Interface mutations in a minibinder against sulfurtransferase complex subunit TusC

Target, bacterial TusC: MGEKKVLINICKAPFGTTFYTEGLRAGVGASAGIDENIPTILFQSDGVFYCLKDVDRTDSLAYFQSFKGMETQLYAVKEDLDERSISEDELAADITVIPRQKAFELFQENDFNMDF

Starting binder: QSFAELARNPDADQSPEFGTQAMRLIHRADKQGDRAGMERIFEQAMRYFRIAYELARSDGDRRMVRFDAEILVRFFRSERARQ

Backbone model:
Amino acid sequence: MGEKKVLINICKAPFGTTFYTEGLRAGVGASAGIDENIPTILFQSDGVFYCLKDVDRTDSLAYFQSFKGMETQLYAVKEDLDERSISEDELAADITVIPRQKAFELFQENDFNMDF
Amino acid sequence: QSFAELARNPDADQSPEFGTQAMRLIHRADKQGDRAGMERIFEQAMRYFRIAYELARSDGDRRMVRFDAEILVRFFRSERARQ
Repeated sequence: MGEKKVLINICKAPFGTTFYTEGLRAGVGASAGIDENIPTILFQSDGVFYCLKDVDRTDSLAYFQSFKGMETQLYAVKEDLDERSISEDELAADITVIPRQKAFELFQENDFNMDF
Repeated sequence: QSFAELARNPDADQSPEFGTQAMRLIHRADKQGDRAGMERIFEQAMRYFRIAYELARSDGDRRMVRFDAEILVRFFRSERARQ
């Protein structure tokens, strides 16, 4: 049966991540559900702060490890990183930096999106 | 609750909402060229997180408040670097 591709679009900063990681959880749950959807994770705007390696990642790390095991693509938008003066060497190892145009293409390549 | 209301009553449980509002207001002040406003909001936020951390009743709440403060600090330094 046709698997659906879902874009998990994370735009809000990770305040309170120790208690609530709704977007990351939705990404993991997409592949584990009955539908077996294929997630792609996109960090935009203030969501790029999820990608920093030098903050407390205790509660998010398990989600990122699951994505690695599923070979889920994790993207951060270059223009949003630049606007926030975040360099690529500040990012977790599994994050792929893409231009805004590529992020727009991701919305068109996926069957639907969920915004966080 | 408004930023002003939250700022008057630091509370670990409200740390995520407070951080979210602080970031939004700093973004707005930056777009308006209001550097003094940016610094005032940031100082209010750091005072909030310091007090909320001290008043927190659990290690989980303390970790959350510290994390939220770290995110806002990194965000604020980015805003200052662009000036």

All structures and binding effects described here are computed, not measured.

1. The first round applies p.Gly19Lys to helix 2 of the starting binder, where glycine grazes target Phe15. Predicted affinity decreases sharply, and the mutation is dropped. No reliable pose emerges, possibly because a long, charged side chain cannot fit beside Phe15.

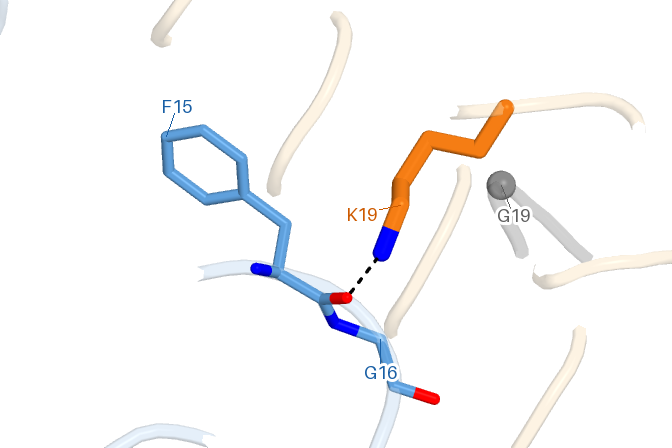
Binder p.Gly19Lys, with the old residue in gray, the new in orange, and target Phe15 and Gly16 in blue. Only one of the repeated predictions is pictured each time, with dashes for its possible hydrogen bonds; the text counts only contacts that most of the models share.

2. Mutation p.Met23Lys replaces a methionine resting against target Ala13, Phe15, Asp46 and Phe49, while p.Asp68Gln replaces a helix 4 aspartate that contacts target Phe15 and hydrogen-bonds to the Gly16 backbone. The pair is discarded after a large decrease in predicted affinity. The binder cannot be placed with confidence; burying a charge or disturbing the backbone bond could be responsible.

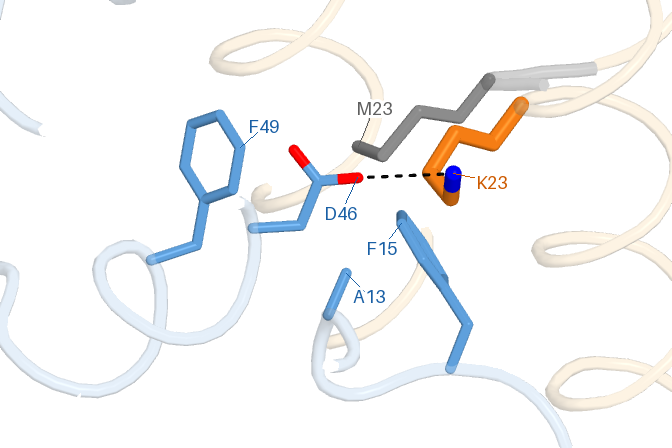
Binder p.Met23Lys among target Ala13, Phe15, Asp46 and Phe49.

3. Next, p.His27Asn and p.Asp68Val alter the binder's hydrogen-bond partners for target Asp46 and Gly16, respectively. Predicted affinity falls steeply, so neither is kept. The new contacts are uncertain, although valine's side chain cannot accept a hydrogen bond and asparagine may be too short to reach Asp46.

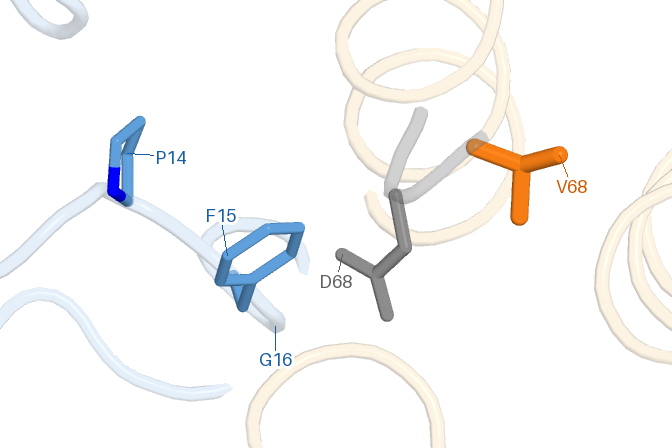
Binder p.Asp68Val, laid onto the earlier pose, near target Pro14, Phe15 and Gly16.

4. With p.Asp61Glu, an acidic helix 4 residue that skims target Phe19 grows by one carbon. Predicted affinity is essentially unchanged, and the starting design remains the current lead. Glutamate makes equally marginal contact, suggesting a peripheral position.

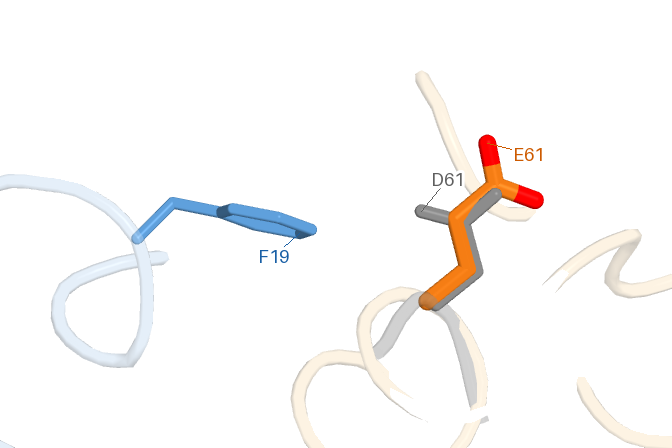
Binder p.Asp61Glu beside target Phe19.

5. This round combines p.Met64Gln, at a methionine lying against target Gly16, Thr18 and Phe19, with p.Leu72His, at a leucine against target Phe15. Predicted affinity decreases greatly, and both are set aside. Gln64 keeps Gly16 and bonds to the target's Thr17 backbone, but His72 hardly reaches Phe15, and binder Arg63 loses its salt bridge to target Asp56. The added hydrogen bond apparently cannot offset these losses.

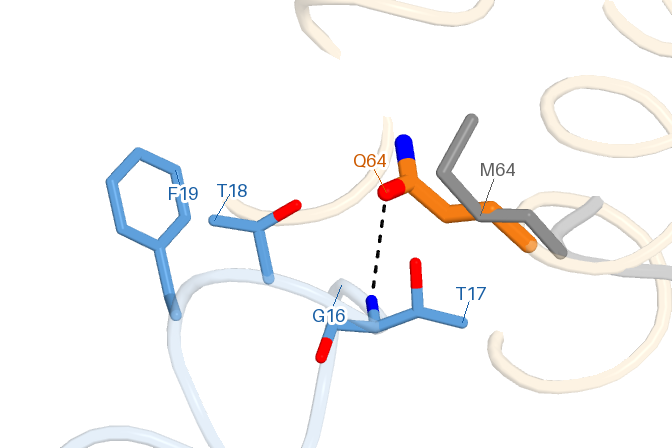
Binder p.Met64Gln with target Gly16, Thr17, Thr18 and Phe19.

6. Mutations p.His27Phe and p.Asp68Pro revisit the binder residues bonded to target Asp46 and Gly16. A large drop in predicted affinity leaves the current lead in place. There is no dependable pose to inspect, but neither new side chain can form the original bonds, and proline may also distort helix 4.

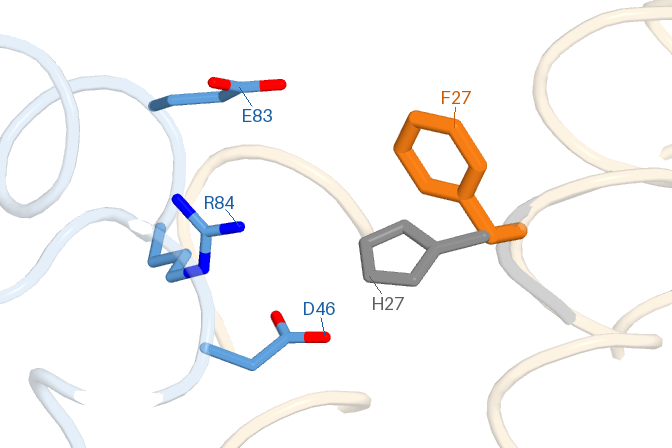
Binder p.His27Phe, superimposed on the earlier pose, with target Asp46, Glu83 and Arg84.

7. In helix 4, p.Glu70Asn changes a residue that brushes target Val55 and Asp56, and p.Phe75Met removes a ring seated against target Phe49. Predicted affinity is much lower, and the pair is dropped. Met75 still meets Phe49, but Asn70 has no stable contact, and binder Ser78 loses its bond to the target's Arg84 backbone. Flexible methionine may substitute poorly for a ring, though its effect is not isolated.

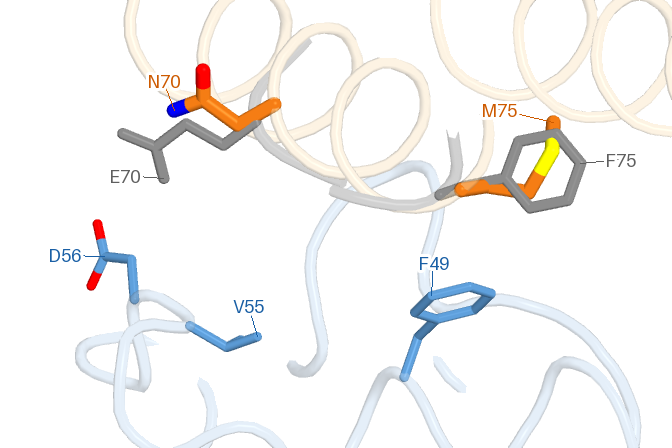
Binder p.Phe75Met and p.Glu70Asn with target Phe49, Val55 and Asp56.

8. Mutation p.Thr20Ser removes a methyl group from a helix 2 residue at the edge of target Phe15. Predicted affinity holds steady, as does the current lead. Serine touches the ring just as lightly, so the methyl probably contributes little.

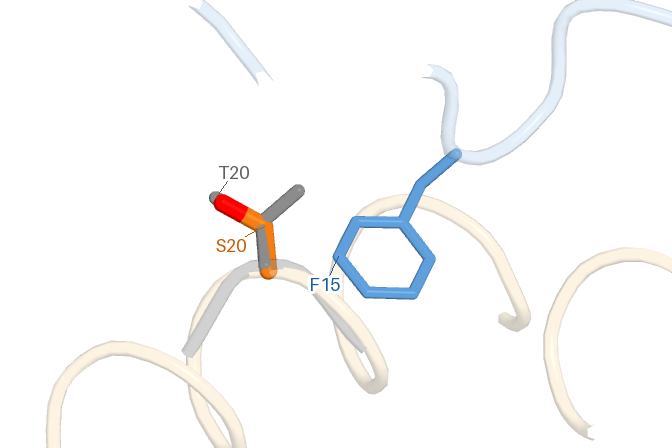
Binder p.Thr20Ser next to target Phe15.

9. Together, p.Leu72Tyr and p.Phe75Arg replace hydrophobic partners of target Phe15 and Phe49, respectively. Predicted affinity decreases substantially, and neither advances. No trustworthy pose is found; extra bulk at one ring and a charge at the other are both plausible causes.

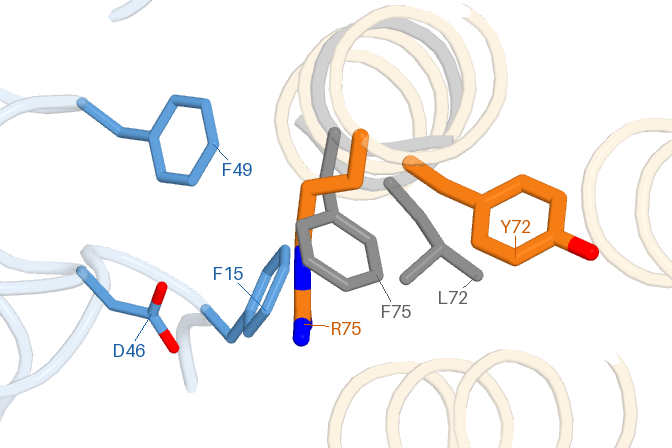
Binder p.Phe75Arg and p.Leu72Tyr with target Phe15, Asp46 and Phe49.

10. Late in helix 4, p.Ser78Gly removes a side chain that rests on target Arg84 and hydrogen-bonds to its backbone. Predicted affinity increases, making this variant the current lead. Gly78 bonds through its own backbone to target Ser85, perhaps because the smaller residue allows a closer approach.

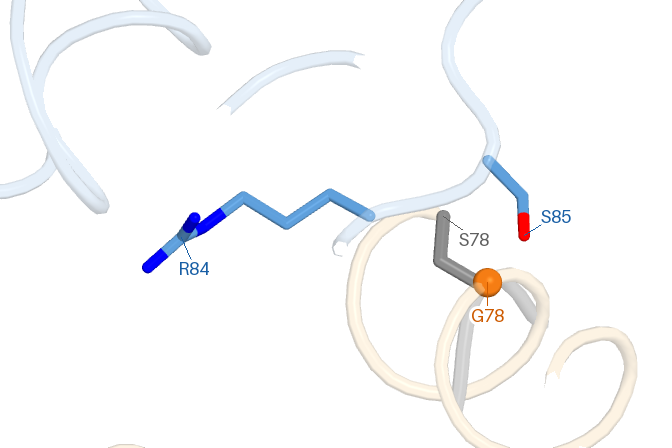
Binder p.Ser78Gly near target Arg84 and Ser85.

11. Mutation p.Arg74Val replaces an arginine that contacts target Phe49, bonds to the Ser85 backbone and forms a salt bridge with Glu90; p.Arg82His alters a residue that touches target Glu83 and bonds to its backbone. Predicted affinity stays about level, and neither is retained. Val74 lies against target Phe49 and Leu52, and His82 keeps the Glu83 bond. Binder Glu70 and Arg77 gain bonds to the target backbone while His27 and Gly78 lose their hydrogen bonds, so the changes may cancel.

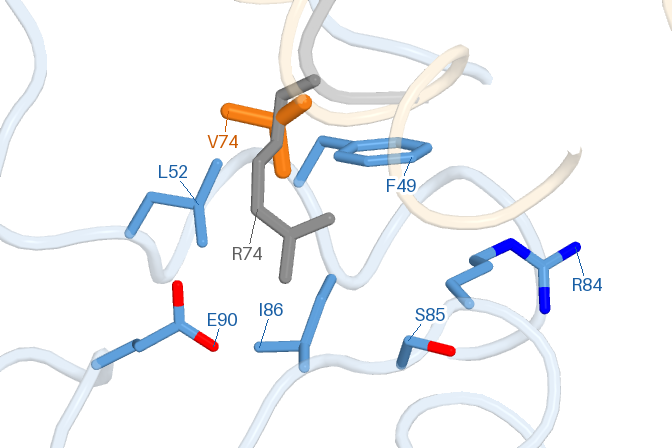
Binder p.Arg74Val with target residues including Phe49, Leu52, Ser85 and Glu90.

12. This round pairs p.His27Arg, at the hydrogen-bond partner of target Asp46, with p.Arg74Tyr, at the arginine spanning target Phe49, Ser85 and Glu90. An increase in predicted affinity brings both into the current lead alongside Gly78. Arg27 forms a salt bridge with Asp46, despite the nearby positive charge of target Arg84, and Tyr74 covers target Phe49, Leu52 and Val55. Binder Glu70 and Arg77 gain bonds to the target backbone at Asp56 and Ser85, while binder Gly78 and Arg82 lose their hydrogen bonds. Charge pairing and broader hydrophobic coverage could both contribute.

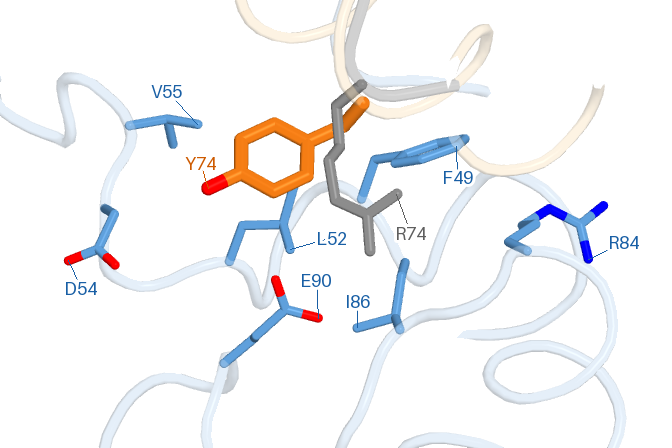
Binder p.Arg74Tyr with target residues including Phe49, Leu52, Val55 and Glu90.

13. Mutation p.Pro16Gly removes a proline set against target Phe15 and Gly16, and p.Phe67Asn removes a ring touching target Pro14, Val55 and Asp56. Predicted affinity shows no clear change, so the current lead stands. The new glycine makes only faint contact, but Asn67 bonds to the Asp56 backbone, which may compensate for lost packing.

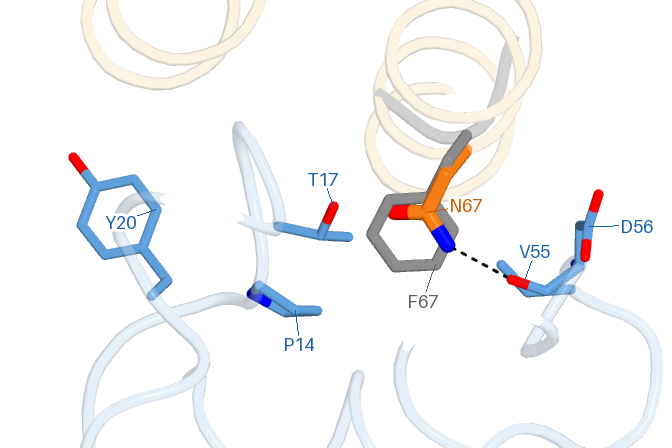
Binder p.Phe67Asn with target Pro14, Thr17, Tyr20, Val55 and Asp56.

14. Here p.Phe67Asn, at the same ring over target Pro14, Val55 and Asp56, accompanies p.Phe75Val, at a partner of target Phe49. Predicted affinity drops sharply, and both are discarded. Val75 still reaches Phe49, whereas Asn67 now only grazes the target, without its backbone bond. The previous round casts suspicion on the smaller valine, although the mutations may act jointly.

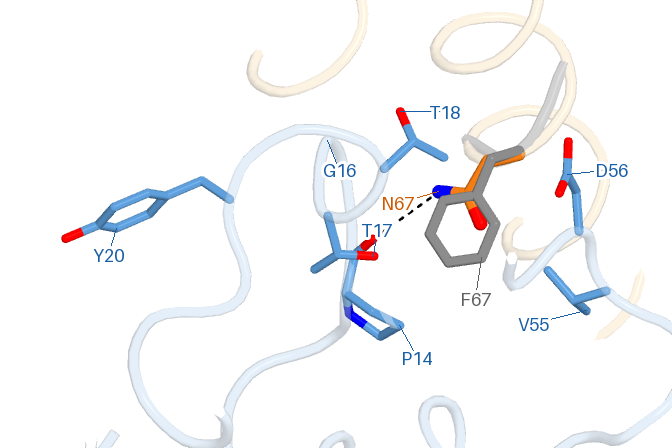
Binder p.Phe67Asn with target residues including Thr17, Thr18, Val55 and Asp56.

15. On its own, p.Tyr74Gln replaces the ring covering target Phe49, Leu52 and Val55. Predicted affinity decreases, so tyrosine stays. Glutamine keeps the first two contacts, but it loses Val55, as do binder Phe67 and Glu70, and binder Arg77 loses its bond to target Ser85. Tyrosine thus seems to support its neighbors' contacts as well as its own.

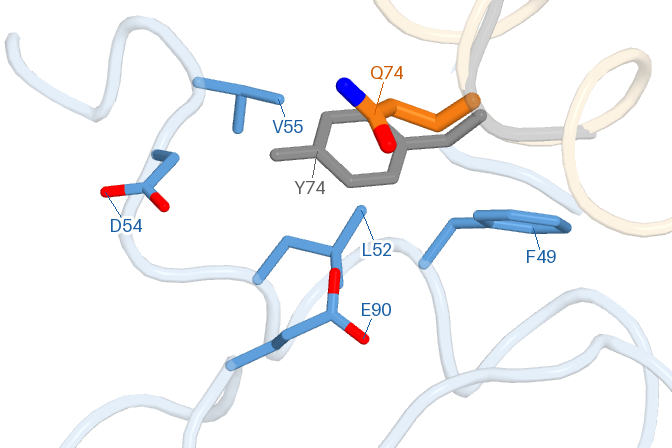
Binder p.Tyr74Gln with target Phe49, Leu52, Asp54, Val55 and Glu90.

16. Mutation p.Ile71Tyr enlarges a helix 4 residue nestled among target Pro14, Phe15 and Phe49. The decrease in predicted affinity is large, and isoleucine is retained. Tyr71 trades Phe15 for target Val55, which binder Phe67 no longer contacts, suggesting that the ring is too bulky for this site.

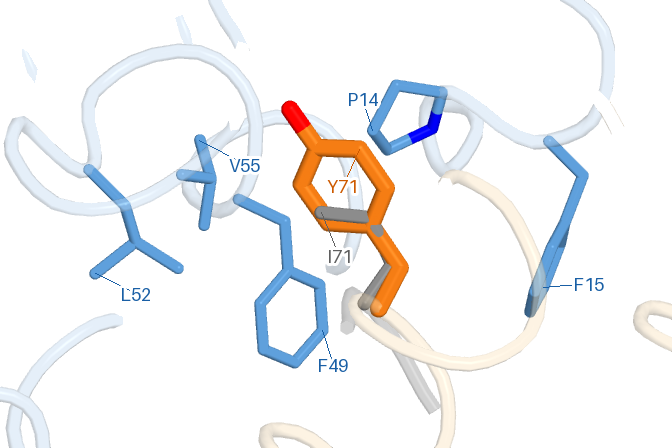
Binder p.Ile71Tyr among target Pro14, Phe15, Phe49, Leu52 and Val55.

17. Mutations p.Leu72Gln and p.Phe75Tyr add polar groups to side chains lying against target Phe15 and Phe49, respectively. Predicted affinity declines, and the current lead is kept. Both contacts persist and so do not explain the result, though burying polar groups may carry a cost.

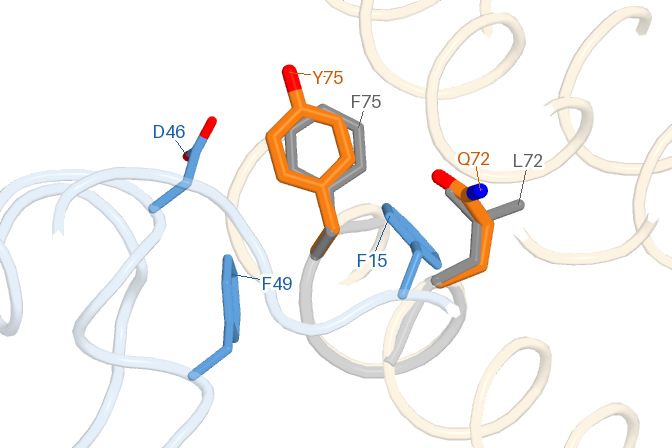
Binder p.Phe75Tyr and p.Leu72Gln with target Phe15, Asp46 and Phe49.

The best design overall carries p.His27Arg, p.Arg74Tyr and p.Ser78Gly. Its interface is confidently modelled, and its predicted affinity is far higher than that of the start.

Final binder: QSFAELARNPDADQSPEFGTQAMRLIRRADKQGDRAGMERIFEQAMRYFRIAYELARSDGDRRMVRFDAEILVYFFRGERARQ

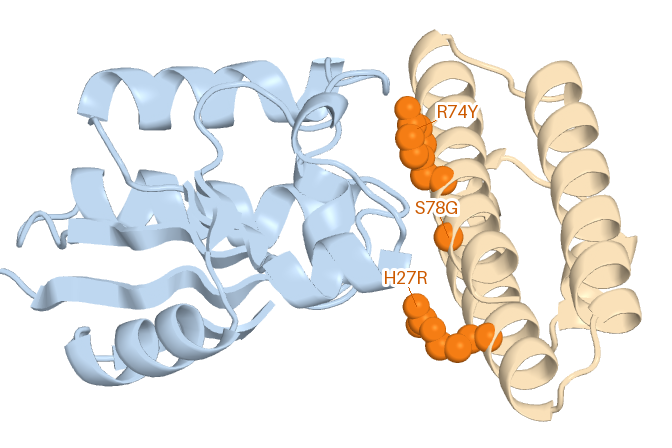
The final complex, with TusC in pale blue, the binder in pale orange and the mutated side chains as orange spheres.

Against TusC, the predictions favor a hydrophobic binder surface over target Pro14, Phe15 and Phe49, built from Met23, Ile71, Leu72 and Phe75 and extended by an aromatic Tyr74 toward target Leu52 and Val55. Around it, they favor a positive Arg27 opposite target Asp46, Met64 and a hydrogen-bonding Asp68 at target Gly16, and glycine at binder position 78. Of these preferences, only those at 71, 74 and 78 rest on single mutations. Binder positions 20 and 61 tolerate conservative changes. The predictions argue against lysine at 19 and a bulky ring at 71 and, less conclusively, against replacing Asp68, shrinking Phe75 or putting polar or charged groups into the hydrophobic patch.